# Reading side-chain replacements in a minibinder against a DUF4864 protein

The target is a DUF4864 domain-containing protein from Cyanophyceae, and the surface the binder covers has two parts. One is helical, with aromatic and aliphatic side chains bordered by polar ones. Beside it lie strands with accessible backbone groups.

Target sequence: MEATDNDFIAIRSVIERQLAAFQKDDAQTAFALASPGIREQFQNADNFMRMVSISYPAVYRPRSVFFEKITTIQDNITQPVLLLAPDGKPLRALYFMEKQQDESWKINGCILVSVEAETI

Starting minibinder, 71 residues: QKKFKSEKEQIELIVEHLKVLAEFSNGKVRKKINKVIKKAEGGKLTARQLAKLAFQFGGATGDNLDLLKDQ

Predicted structure:
């Protein structure tokens, strides 16, 4: 099933709120925006925040954020977002989104893709 | 397109990321991740196979995105 324009607006809002929560070190809000599976995997908000700070620095402290066209990867609705990492390197974050029973969206995963080689 | 990383290097990057994720994961998920790591270190997985398995834990890295595309 294809994502609608309203889905893009809702998905963007969720991701922007989580990025803002990371910048404020608001672990509870950032964790609440993760899917049930992610919450089960990382157990608590502080553990999740530490994992993100270590493994996803461009998500934790992006210098700039640009939302790209939504797509599907392996049957997952996926929101690509261009991020500028703290060291100035461009990365593409692929946010895998999960729609909940109440129609809200949660972040079910994120993969960072290097885009440095593509700009040269 | 620029593609500098060998299959061995791609596997090593994913394994390194999975090790971090396992450390922060609950025991049930940690055991699953560790089984994937063991297979990868034992030479039993291609980079594509590893990336697909790592995806399930949120652990695939950005340098291997093309490995996840259905082509």
């Amino acid at each position: 099933m294809e994502a609608t324009d309203n889905d893009f607006i809702a998905i963007r809002s969720v991701i922007e709120r989580q990025l803002a929560a990371f910048q404020k070190d608001d672990a509870q809000t950032a964790f609440a925006l993760a899917s049930p599976g992610i919450r089960e995997q990382f157990q608590n908000a502080d553990n999740f925040m530490r994992m993100v700070s270590i493994s996803y620095p461009a998500v934790y402290r992006p210098r700039s954020v640009f939302f790209e066209k939504i797509t599907t990867i392996q049957d997952n609705i996926t929101q690509p977002v261009l991020l500028l990492a703290p060291d100035g390197k461009p990365l593409r974050a692929l946010y895998f989104m999960e729609k909940q029973q109440d129609e809200s969206w949660k972040i079910n995963g994120c993969i960072l893709v290097s885009v440095e080689a593509e700009t040269i | 397109q620029k593609k500098f990383k060998s299959e061995k290097e791609q596997i090593e990057l994913i394994v390194e990321h999975l090790k971090v994720l396992a450390e922060f994961s609950n025991g049930k998920v940690r055991k699953k991740i560790n089984k994937v790591i063991k297979k990868a270190e034992g030479g039993k997985l291609t980079a594509r196979q590893l990336a697909k398995l790592a995806f399930q834990f949120g652990g695939a890295t950005g340098d291997n995105l093309d490995l996840l595309k259905d082509q």

All structures and outcomes here are computed, and none has been checked by experiment. Each variant is made from, and compared with, the best design so far, called the template.

## 1. F24N/L68I

Binder Phe24, in the first helix, lies against target Phe42, Asn47, Arg50, Met51 and Ile54, while binder Leu68 only grazes the target. The predicted effect is strongly negative, and the template stays. The variant cannot be placed reliably on the target. Losing the aromatic ring is a plausible cause, though the replacements are not separated.

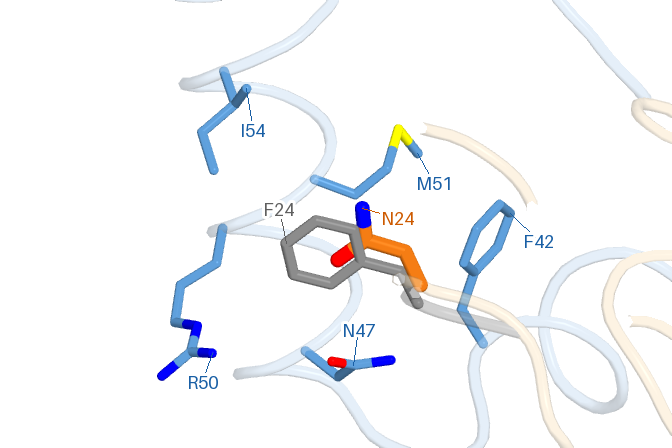
F24N, overlaid on the template's pose near target Phe42, Met51 and Ile54, with the old side chain gray, the new one orange and target residues blue. Throughout, dashed lines are the polar contacts of just the one model drawn; the description keeps to bonds found in a majority of the models.

## 2. G59F

Gly59, in a binder loop, makes no lasting target contact. Phenylalanine is expected to help, and joins the template. Its ring meets target Ile38, Phe42, Met51, Tyr56 and Cys110, probably filling a hydrophobic pocket that glycine leaves empty. Binder Ala60 also gains backbone hydrogen bonds to target Tyr56 and Leu112, while binder Gly58 loses its bond to Tyr56.

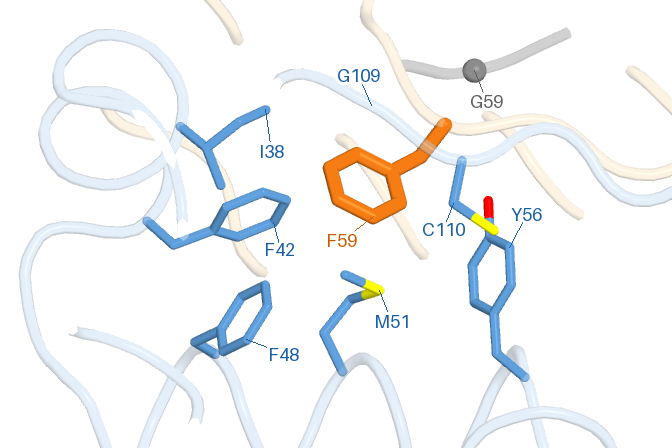
G59F among target Ile38, Phe42, Met51, Tyr56 and Cys110.

## 3. G58R/A60F

Binder Gly58 pairs with the backbone of target Cys110. Binder Ala60 rests on target Ile111 and bonds to Tyr56 and Leu112. This variant is more likely to bind, by the model, and both replacements are carried forward. Arg58 adds contact with target Ile38, whereas Phe60 keeps alanine's partners. Extra buried surface may explain the gain, but neither replacement can be credited alone.

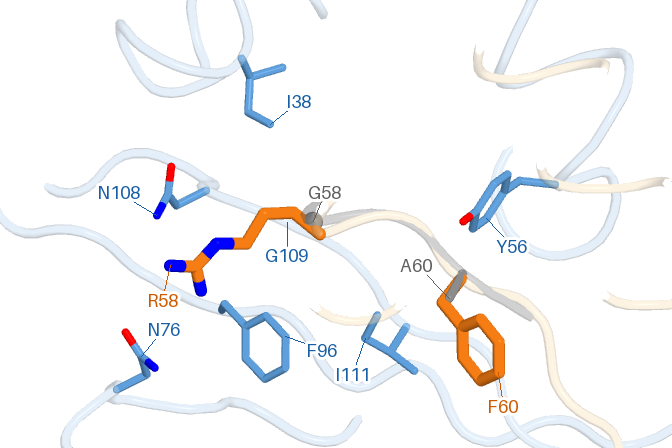
G58R/A60F beside target Ile38, Tyr56, Asn108 and Ile111.

## 4. F60Q

Binder Phe60 covers target Ile111, and its backbone bonds to Tyr56 and Leu112. Glutamine is predicted to be neutral, so Phe60 stays. Gln60 preserves these contacts and adds backbone pairing with target Cys110, suggesting that a ring is not essential here.

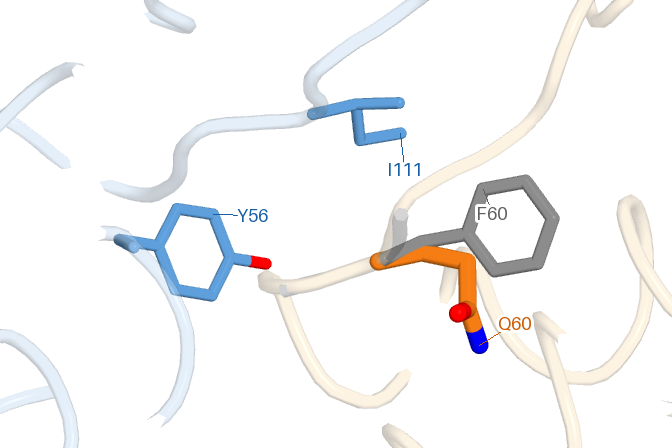
F60Q with target Tyr56 and Ile111.

## 5. F24P/R58M

Binder Phe24 spans the target's helical patch, and binder Arg58 touches target Ile38. The pair is expected to hurt greatly and is dropped. Pro24 retains target Phe42 and Asn47 but loses Arg50, Met51 and Ile54, while Met58 shifts to target Phe96. Proline covers less surface and may distort the helix, although methionine could share the blame.

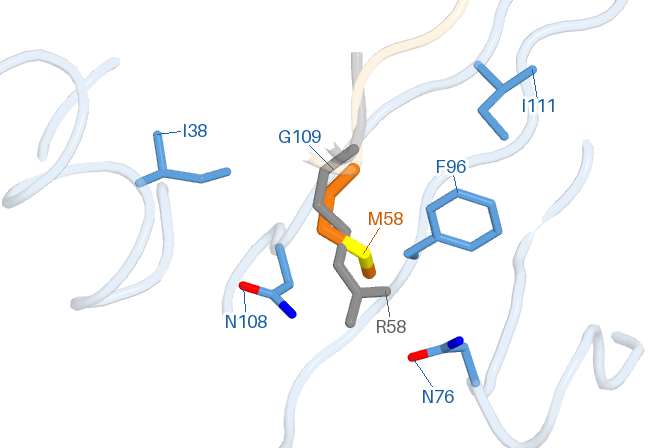
R58M near target Ile38, Phe96 and Asn108.

## 6. V20L

Val20, in the binder's first helix, leans on target Ile54. The model sees little difference with leucine, and the template is unchanged. Leu20 merely brushes target Ser55, so valine's contact seems to contribute little.

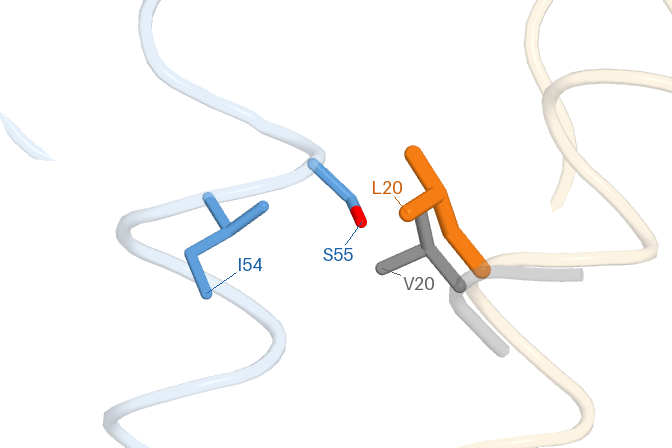
V20L beside target Ile54 and Ser55.

## 7. R58Y

Binder Arg58 contacts target Ile38 and the backbone of Cys110. Tyrosine is predicted to be deleterious, so arginine remains. Tyr58 keeps those partners and also reaches target Gly37, Gln41 and Asn108. The contacts do not explain the decline, though a flexible, charged chain may suit this partly polar site better than a rigid ring.

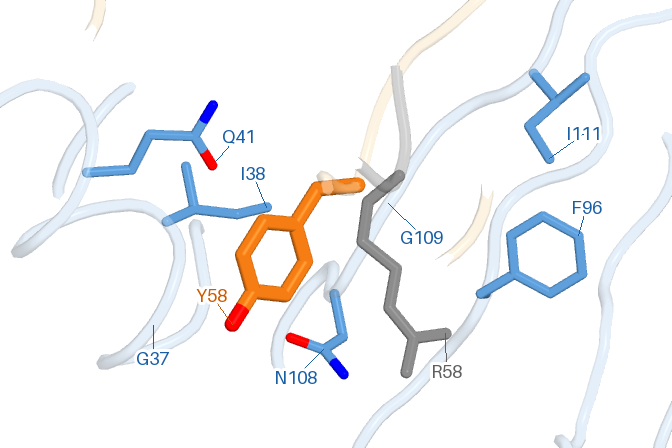
R58Y among target Gly37, Ile38, Gln41 and Asn108.

## 8. F24N/N26S

Binder Phe24 occupies the helical patch. In the following loop, Asn26 bonds to the backbones of target Glu40 and Gln41 and touches Gln43. By the model, this variant is less likely to bind, and it is set aside. Asn24 forms a hydrogen bond with target Arg50 but gives up Ile54, and Ser26 lacks the bond to target Glu40. Either loss could matter, as could repulsion from binder Lys5 approaching target Lys89.

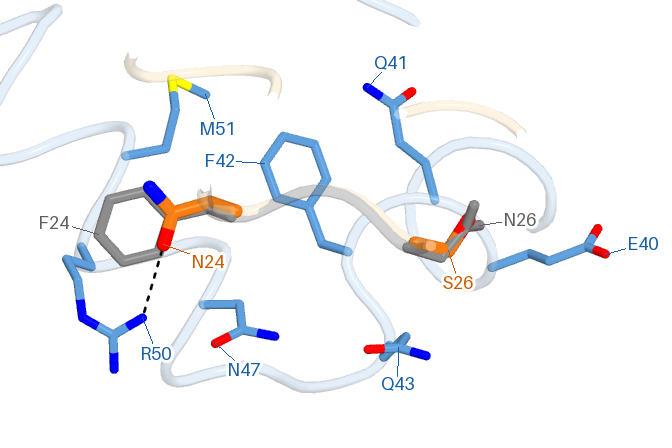
F24N/N26S with target Glu40, Gln41, Phe42, Arg50 and Met51.

## 9. Q71H

The binder's terminal Gln71 rests against target Gln74. The predicted effect is neutral, and glutamine is kept. His71 finds no persistent partner, which suggests that the chain end carries little of the interface.

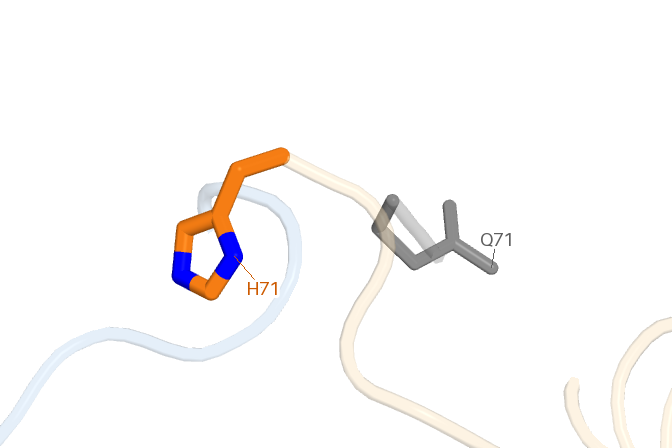
Q71H, with the old binder overlaid on the new pose and no target residue near enough to draw.

## 10. N26D

Binder Asn26 bonds to the backbones of target Glu40 and Gln41. Aspartate is predicted to be strongly deleterious and is not adopted. Asp26 keeps the Gln41 pairing but loses the Glu40 bond. The likely reason is that asparagine's amide can donate a hydrogen bond to a backbone carbonyl, which a carboxylate cannot. Negative charge near Glu40 may add to the cost.

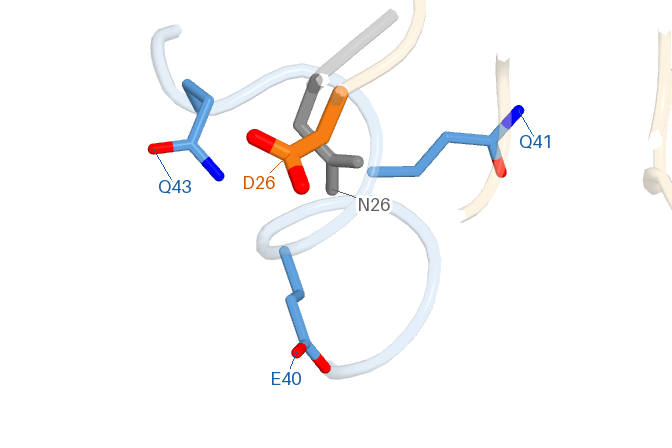
N26D beside target Glu40, Gln41 and Gln43.

## 11. F57D

Phe57, in the binder's third helix, has only marginal contact with target Gln41. Aspartate is expected neither to help nor to hurt, leaving the template as it is. Asp57 has no stable target contact, so this side chain probably lies outside the core interface.

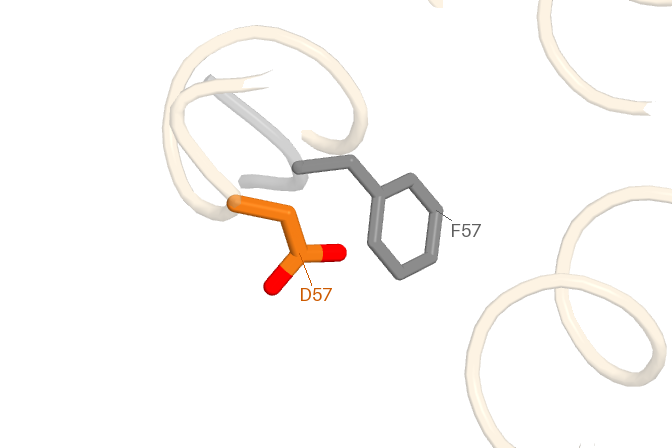
F57D, with no target residue close enough to show.

## 12. G62V

Binder Gly62 pairs with the backbones of target Leu112 and Ser114. With valine, the design is far more likely to bind, by the model, and becomes the template. Val62 keeps the pairing and adds contact with target Val113. Its branched side chain favors an extended backbone and may steady the loop along the target strand. Nearby, binder Thr61 meets target Leu112, and binder Arg58 gains hydrogen bonds to target Gln41 and Asn108.

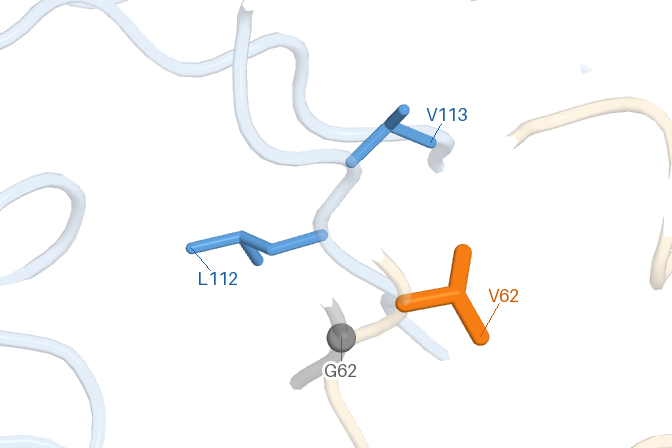
G62V against target Leu112 and Val113.

## 13. V20N/F55Q

Binder Val20 now only skims target Ile54 and Ser55, while binder Phe55 sits on target Gln74, Phe96 and Ile111. Together the replacements are predicted to be neutral, and neither is retained. Both new side chains make only faint contact. Phe55 may be dispensable, or new hydrogen bonds from binder His17 and Asp70 to target Tyr56 and Gln74, respectively, may compensate.

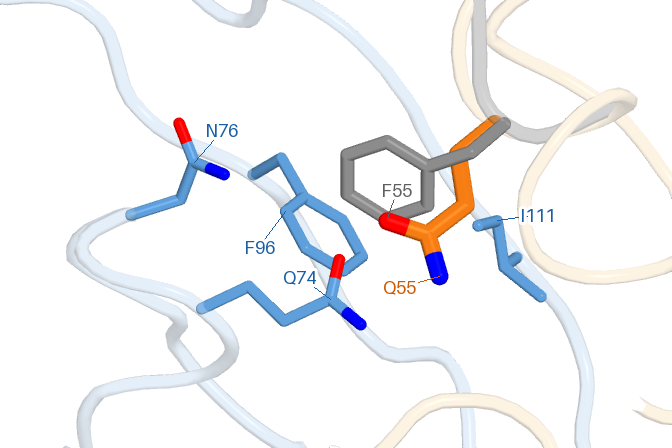
F55Q near target Gln74, Phe96 and Ile111.

## 14. F59M/V62Y

Binder Phe59 fills the hydrophobic pocket, and binder Val62 lies along target Leu112 to Ser114. A large negative effect is predicted, so the template stands. Met59 no longer reaches target Phe48 or Met51. Tyr62 touches target Ile111 and Val113 but loses the Ser114 pairing. Poorer pocket filling, weaker strand pairing or both could be responsible.

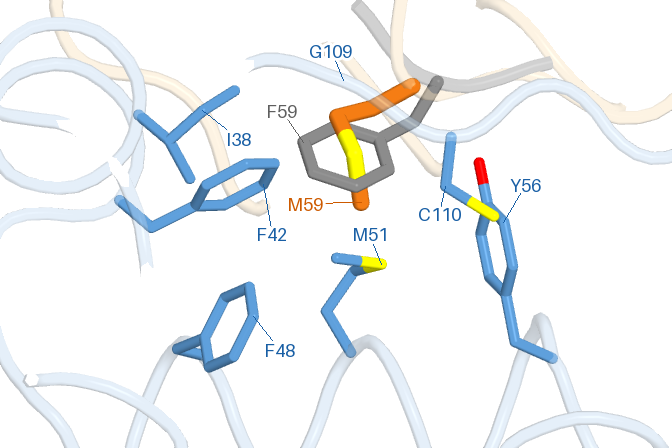
F59M among target Phe42, Phe48, Met51 and Tyr56.

## 15. D63K

Binder Asp63 lightly contacts target Val113 and Ser114. Lysine is expected to hurt, and aspartate stays. Lys63 extends toward target Glu116 and Ala117 without engaging them firmly. These sparse contacts leave the result unexplained.

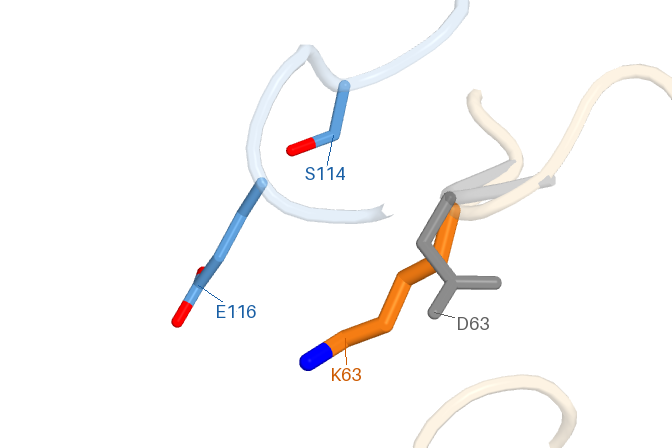
D63K near target Ser114 and Glu116.

## 16. F60L

Binder Phe60 lies over target Ile111, with backbone bonds to Tyr56 and Leu112. The predicted effect of leucine is negative, so it is not kept. Leu60 has the same partners as the neutral Gln60, and these cannot account for the difference. Indirect changes may matter, since binder Ser25 and Arg58 lose hydrogen bonds to target Gln41 and Asn108, respectively.

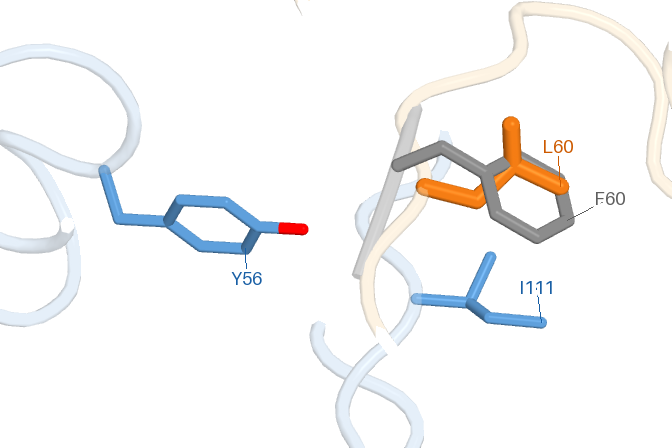
F60L with target Tyr56 and Ile111.

## What the target asks of a binder

The best design is variant 12, which carries G58R/G59F/A60F/G62V. It has a confidently modelled interface and is predicted to be far more likely to bind than the start.

Final sequence: QKKFKSEKEQIELIVEHLKVLAEFSNGKVRKKINKVIKKAEGGKLTARQLAKLAFQFRFFTVDNLDLLKDQ

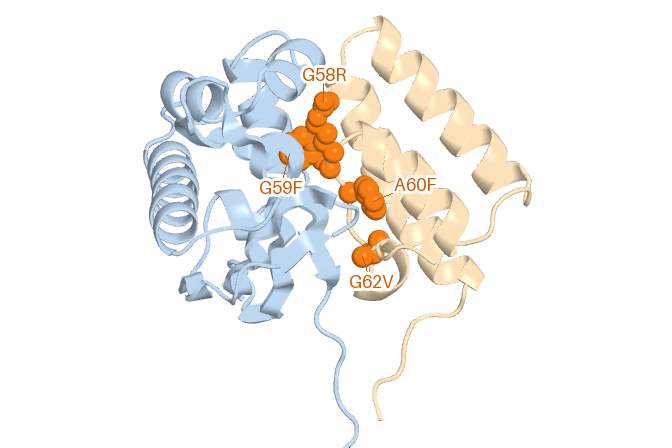
The final complex, with the target pale blue, the binder pale orange and side chains that differ from the start as orange spheres.

The predictions favor phenylalanine at binder position 59, in the pocket lined by target Phe42, Met51 and Tyr56. They also favor valine at 62, where the binder's backbone pairs with the target strand. Binder Phe24 appears to be another anchor, although it is only ever replaced alongside a second residue. At the polar border, the model prefers asparagine at binder position 26, probably as a hydrogen-bond donor, and arginine at 58.

Binder position 60 accepts phenylalanine or glutamine, and positions 20, 55, 57 and 71 tolerate the replacements tried. The predictions argue against aspartate at 26, tyrosine at 58, leucine at 60 and lysine at 63, and against giving up the aromatic rings at 24 and 59.